The target was the arsenate reductase-like protein of Leadbetterella byssophila.

Target sequence: MDTVKIYGIPNCDTVKKAITYLKDNQVPYIFHNFKTDGISPEKLKEWFETFGFNKVVNKSSSTYRALEDKSLVETPESAIKILQATPSMIKRPILENGNNKRIGFKKEEYDELFLK

Starting nanobody (VHH), numbered sequentially along the chain: QVQLAESGGGLVQPGGSLRLSCSASGGIERVLREGWYRQAPGKQRELVASIVIILGGETNYADSVKGRFTISRDNVEKRVYLEMNNLKPEDTAVYYCNAITIYGNYWGQGTQVTVSS

All structures and binding effects described here were predicted computationally, and none should be taken as an experimental finding.

## Step 1: Positions 32, 100 and 104

The nanobody substitutions L32→P/I100→R/G104→Q, spanning CDR1 and CDR3, were predicted to fall behind the starting design. Neither sequence could be placed reliably on the target, so contacts offered no explanation. The starting design remained the baseline.

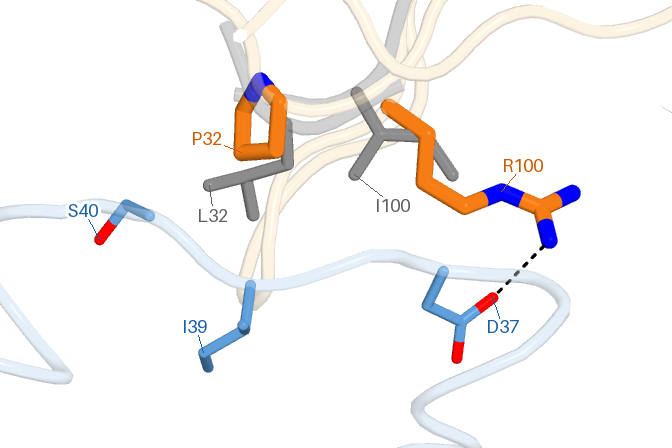
L32→P/I100→R near target D37, I39 and S40, with the old binder overlaid on the new pose; old side chains are gray, new ones orange and target residues blue. These views use one predicted model apiece and draw its polar contacts as dashes; the text follows the consensus of the predictions, so the two can differ.

## Step 2: Positions 100 and 105

When I100→L/N105→D was applied to CDR3, predicted binding went up. A credible pose emerged, with L100 resting against the target's helical residues Q84 and A85, while D105 made no lasting contact. Leucine's shape may have suited this surface, although the substitutions were not tested separately. Both entered the baseline.

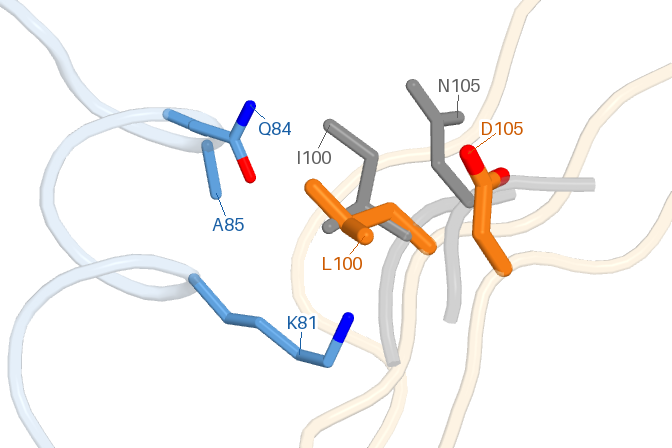
I100→L/N105→D, shown with target K81, Q84 and A85.

## Step 3: Position 54

I54→Y was tried in CDR2, and binding rose according to the model. Isoleucine had lain against target L67 and I82. Tyrosine kept these contacts and reached the target's loop residue T86, adding packing and a hydrogen bond, while binder V52 also settled against T86. A large ring with a polar tip plausibly suited a hydrophobic patch bordered by threonine. Y54 was retained.

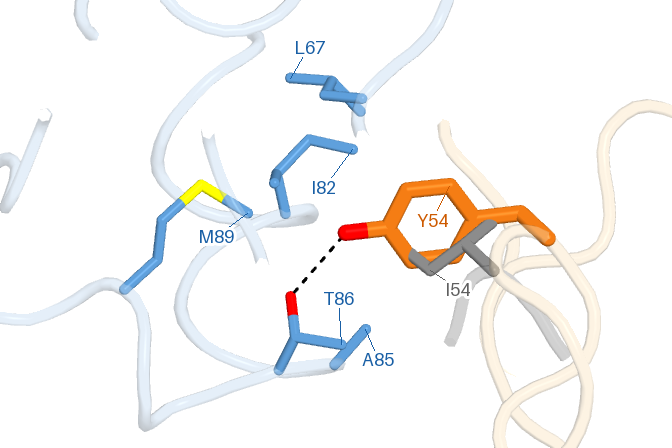
I54→Y among target L67, I82, A85, T86 and M89.

## Step 4: Position 33

After R33→Y in CDR1, the binder showed a large predicted loss of affinity relative to the baseline. Arginine had hydrogen-bonded to the backbone of target Q84 and leaned on A85, whereas the variant had no dependable pose. The rigid ring probably could not reproduce the reach and hydrogen bonding of arginine, which was kept.

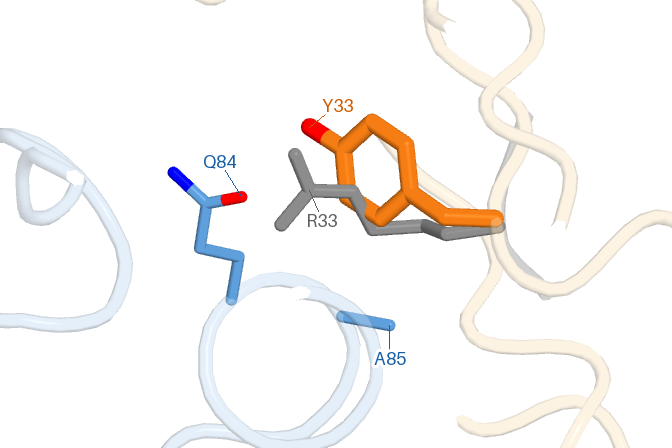
R33→Y overlaid on the earlier pose, beside target Q84 and A85.

## Step 5: Position 58

The next substitution, E58→Y in CDR2, severely hurt modelled binding. Glutamate had formed a salt bridge with target K35, and with neutral tyrosine the binder's placement became uncertain. This suggested that the charge pair helped anchor the complex. The baseline was unchanged.

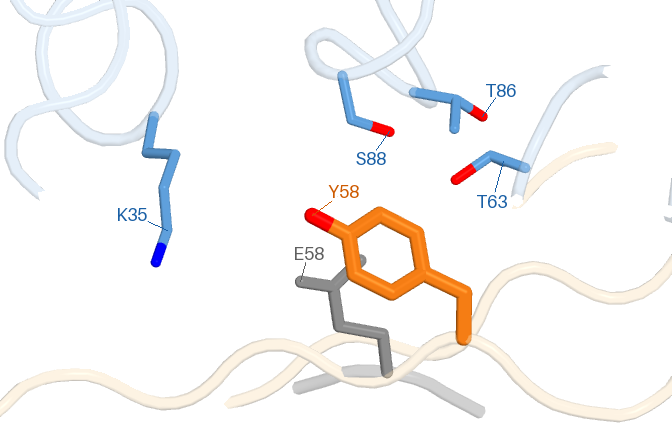
E58→Y with target K35, T63, T86 and S88.

## Step 6: Positions 54 and 103

Y54→N/Y103→L was predicted to come out far behind the baseline and was discarded. No reliable pose remained. In CDR2, Y54 had engaged target L67, I82 and T86, whereas Y103 in CDR3 had only grazed target K81. Position 54 was therefore the likelier cause, though this step could not establish that.

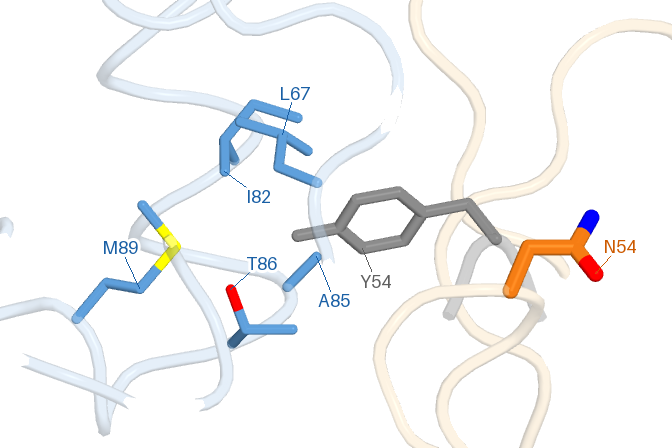
Y54→N near target L67, I82 and T86.

## Step 7: Position 102

With I102→L applied to CDR3, predicted binding went up sharply. Isoleucine had merely brushed target L72 and K81, whereas leucine packed against L72. The two are isomers, but leucine branches farther from the backbone, which may have brought its methyl groups closer to this hydrophobic helical residue. The variant became the baseline.

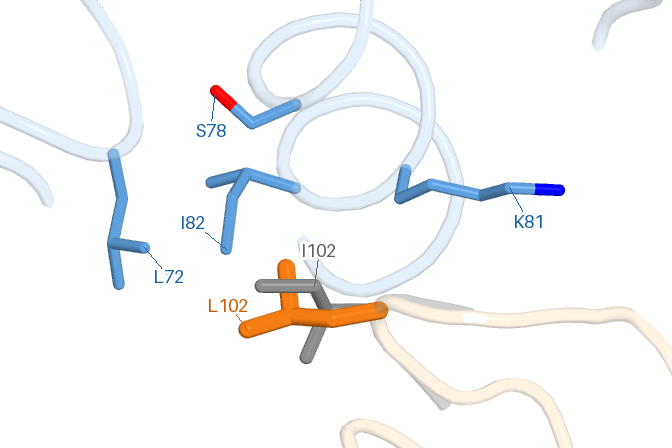
I102→L among target L72, S78, K81 and I82.

## Step 8: Position 54

Y54→N was tried alone, and binding dropped steeply in the model. The contacts with target L67, I82 and T86 gave way to an uncertain pose, this time without any change at binder position 103. Asparagine can form hydrogen bonds, but was presumably too short and polar to cover the patch. Tyrosine stayed.

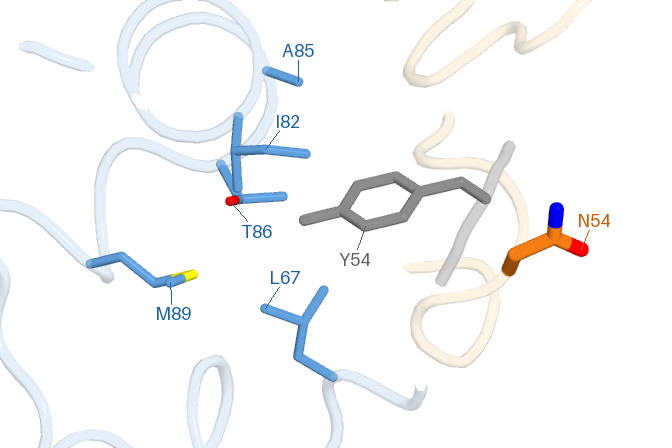
Y54→N beside target L67, I82, A85, T86 and M89.

## Step 9: Positions 28, 52 and 101

After I28→L/V52→I/T101→R, one substitution in each CDR, computed affinity fell far below the baseline. Binder residue 28 still lacked a stable contact, residue 52 still lay against target T86, and residue 101 still skimmed target K81. These unchanged contacts did not explain the loss, and none of the substitutions was kept.

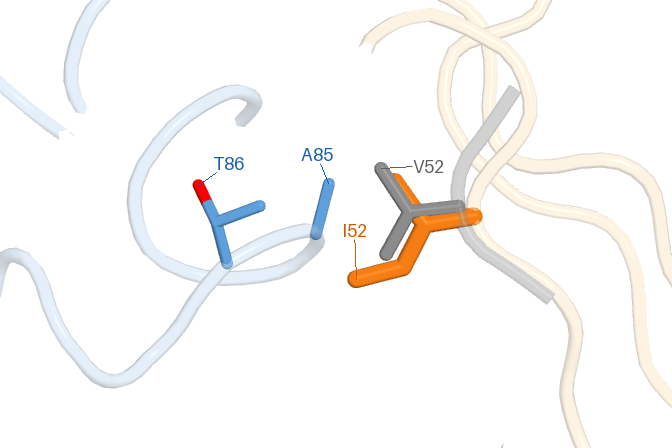
V52→I next to target A85 and T86.

## Step 10: Position 55

L55→Y in CDR2 did substantial harm to predicted binding and was rejected. Leucine had packed against target A66, and tyrosine touched both A66 and T63. The wider contact did not account for the result, although the bulky ring may have fitted poorly against this helix.

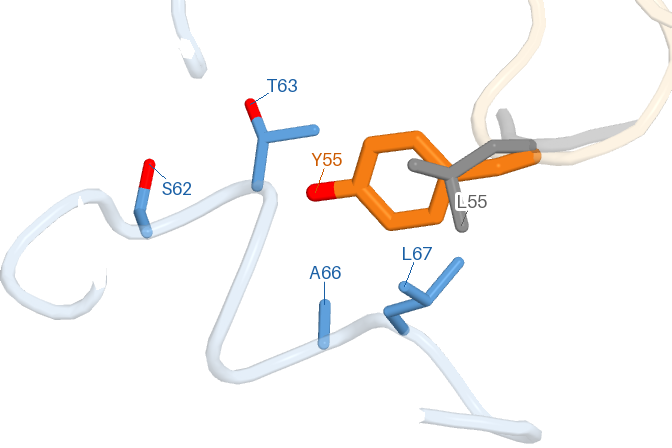
L55→Y with target S62, T63, A66 and L67.

## Step 11: Position 54

Y54→A finished far behind the baseline in the prediction. Tyrosine's contacts with target L67, I82 and T86 were replaced by a hydrogen bond between the backbones of A54 and target E68.

The wider interface also shifted. Binder R30 formed a salt bridge with target D69, and binder L55 and L102 met target L67 and S78, respectively. However, binder V52 left target T86, and binder E58 and N60 both lost their bonds to target K35. The ring had apparently helped set the binder's overall position, and it was preserved.

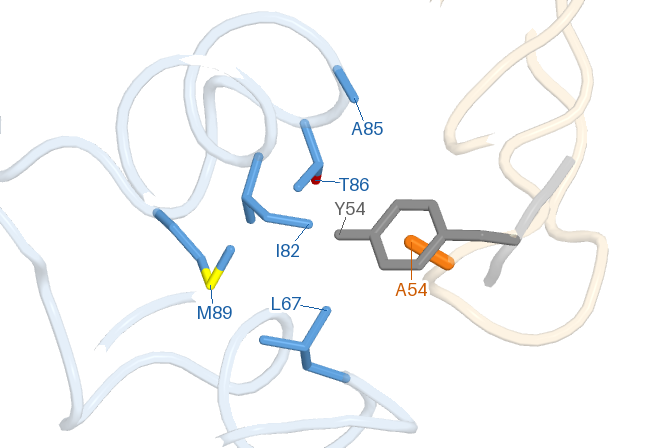
Y54→A near target L67, I82 and T86.

## Step 12: Positions 33 and 54

Applying R33→Y/Y54→M sent predicted binding sharply down, and the baseline stood. The variant had no trustworthy pose, having given up both the arginine that bonded to target Q84 and the tyrosine that bonded to target T86. Because R33→Y had been damaging alone, little could be concluded about methionine.

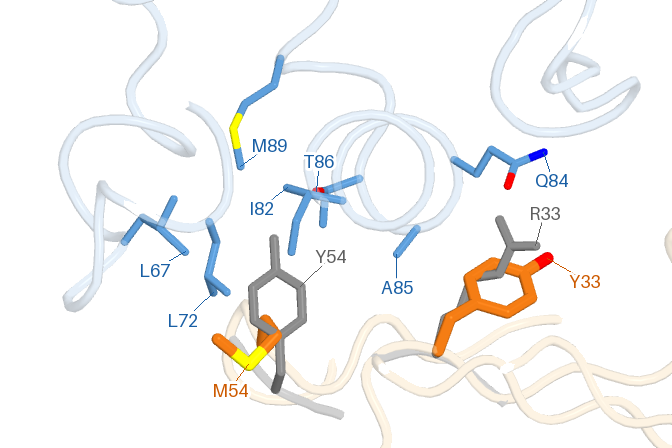
R33→Y/Y54→M overlaid on the earlier pose, with target L67, I82, Q84, A85 and T86.

## Step 13: Position 54

Y54→D was tried, and modelled binding dropped heavily. Aspartate held no persistent contact with the target, and neighboring binder L55 took up packing against target L67 and T86. A short, charged side chain was probably ill suited to the hydrophobic surface that tyrosine had covered. The substitution was discarded.

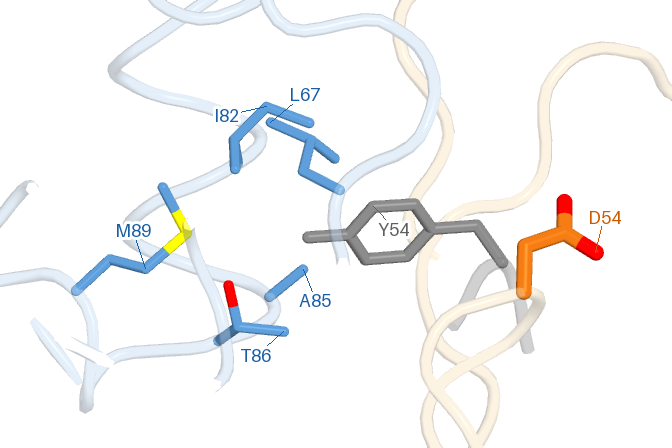
Y54→D facing target L67, I82, A85, T86 and M89.

## Step 14: Positions 30, 100 and 102

After R30→S/L100→R/L102→I, the binder showed a large loss in predicted affinity and could no longer be placed with confidence. R30 had only brushed target L72, but L100 had packed against target Q84 and A85, and L102 against target L72. Reversing the favorable substitution of step 7 probably contributed, though the effects could not be separated. The baseline was retained.

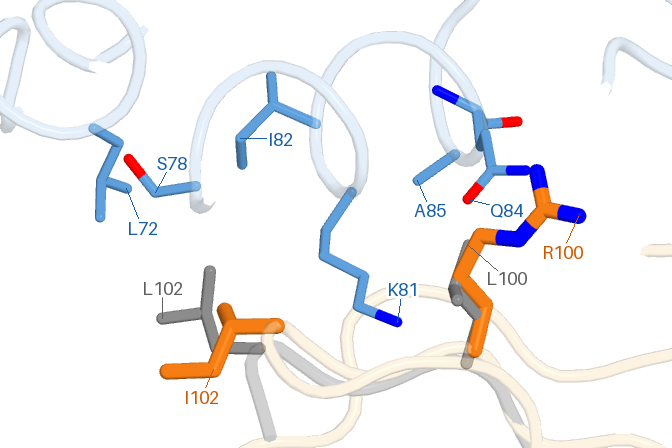
L100→R/L102→I overlaid on the earlier pose, with target L72, K81, Q84 and A85.

## Step 15: Positions 58, 101 and 104

The combination E58→A/T101→E/G104→D greatly weakened predicted binding and was set aside. T101 and G104 had lightly touched target K81, so acidic replacements might have paired with that lysine, but no convincing pose resulted. Removing the salt bridge to target K35 was a plausible cause, consistent with step 5, though it was not isolated here.

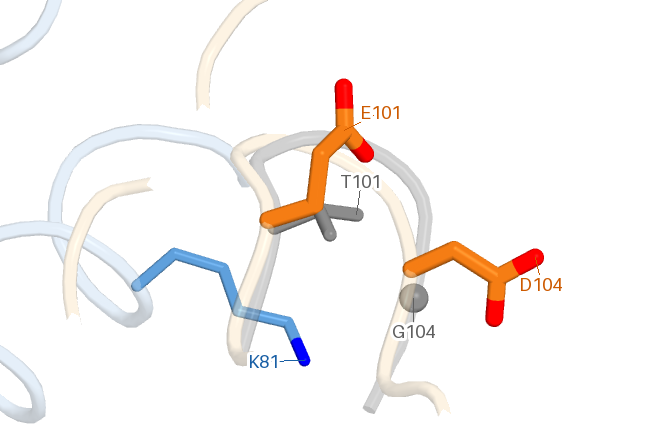
T101→E/G104→D beside target K81.

## Step 16: Position 102

L102→Y was predicted to come out behind the baseline. Tyrosine packed against target L72 as leucine had, so the contacts alone did not explain the decline. Together with step 7, this suggested a site sensitive to shape, which leucine fitted better than isoleucine or an aromatic ring. Leucine was kept.

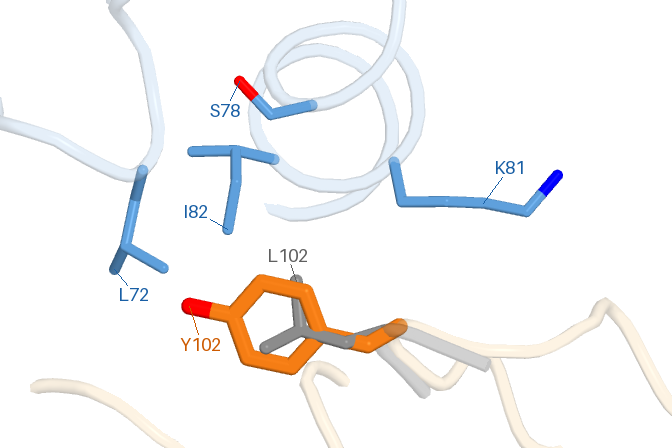
L102→Y among target L72, S78, K81 and I82.

## Step 17: Positions 55, 103 and 104

When L55→I/Y103→R/G104→S was applied, predicted binding went up. L55 had packed only against target A66, whereas I55 also reached T63 and L67. In CDR3, R103 grazed target K81 where tyrosine had no lasting contact in the baseline, and S104 touched K81 as lightly as glycine had. Binder L102 gained packing against target S78 and I82. Improved hydrophobic fit may have been responsible, but no single substitution could be credited. All three were carried forward.

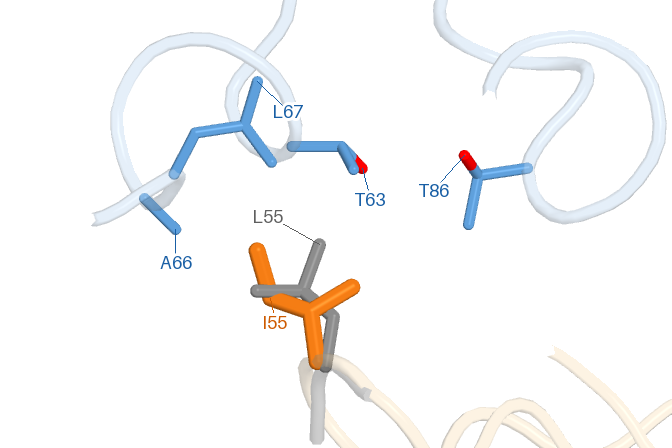
L55→I with target T63, A66, L67 and T86.

## The final design and the target's preferences

The best design overall carried I54→Y/L55→I/I100→L/I102→L/Y103→R/G104→S/N105→D. It was predicted to bind far better than the starting nanobody, with a confidently modelled interface.

Final sequence: QVQLAESGGGLVQPGGSLRLSCSASGGIERVLREGWYRQAPGKQRELVASIVIYIGGETNYADSVKGRFTISRDNVEKRVYLEMNNLKPEDTAVYYCNALTLRSDYWGQGTQVTVSS

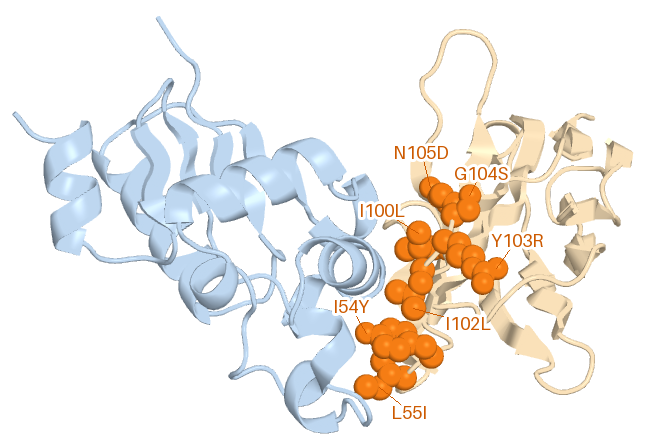
The final complex, with the target pale blue, the binder pale orange and side chains that differ from the start as orange spheres.

The predictions favored a hydrophobic center flanked by polar anchors. At binder position 54, they favored tyrosine, which covered target L67 and I82 and hydrogen-bonded to T86. Aliphatic side chains surrounded it: V52 on target T86, I55 on target T63, A66 and L67, and L32 on target K81, I82 and A85. In CDR3, leucine was preferred at position 102, where it finally lay against target S78 and I82, while L100 covered target Q84 and A85.

The favored anchors were an arginine at binder position 33, bonded to the backbone of target Q84, and a glutamate at 58, paired with target K35. Framework residues supported the latter, with N60 bonded to the backbone of target K35 and L47 against target T36.

The predictions disfavored small or charged replacements for Y54, tyrosine at binder positions 33, 55, 58 and 102, and isoleucine at 102. Across the series, added bulk or new contacts were no guarantee of better predicted binding, and the best design combined modest changes in side-chain shape with intact polar anchors.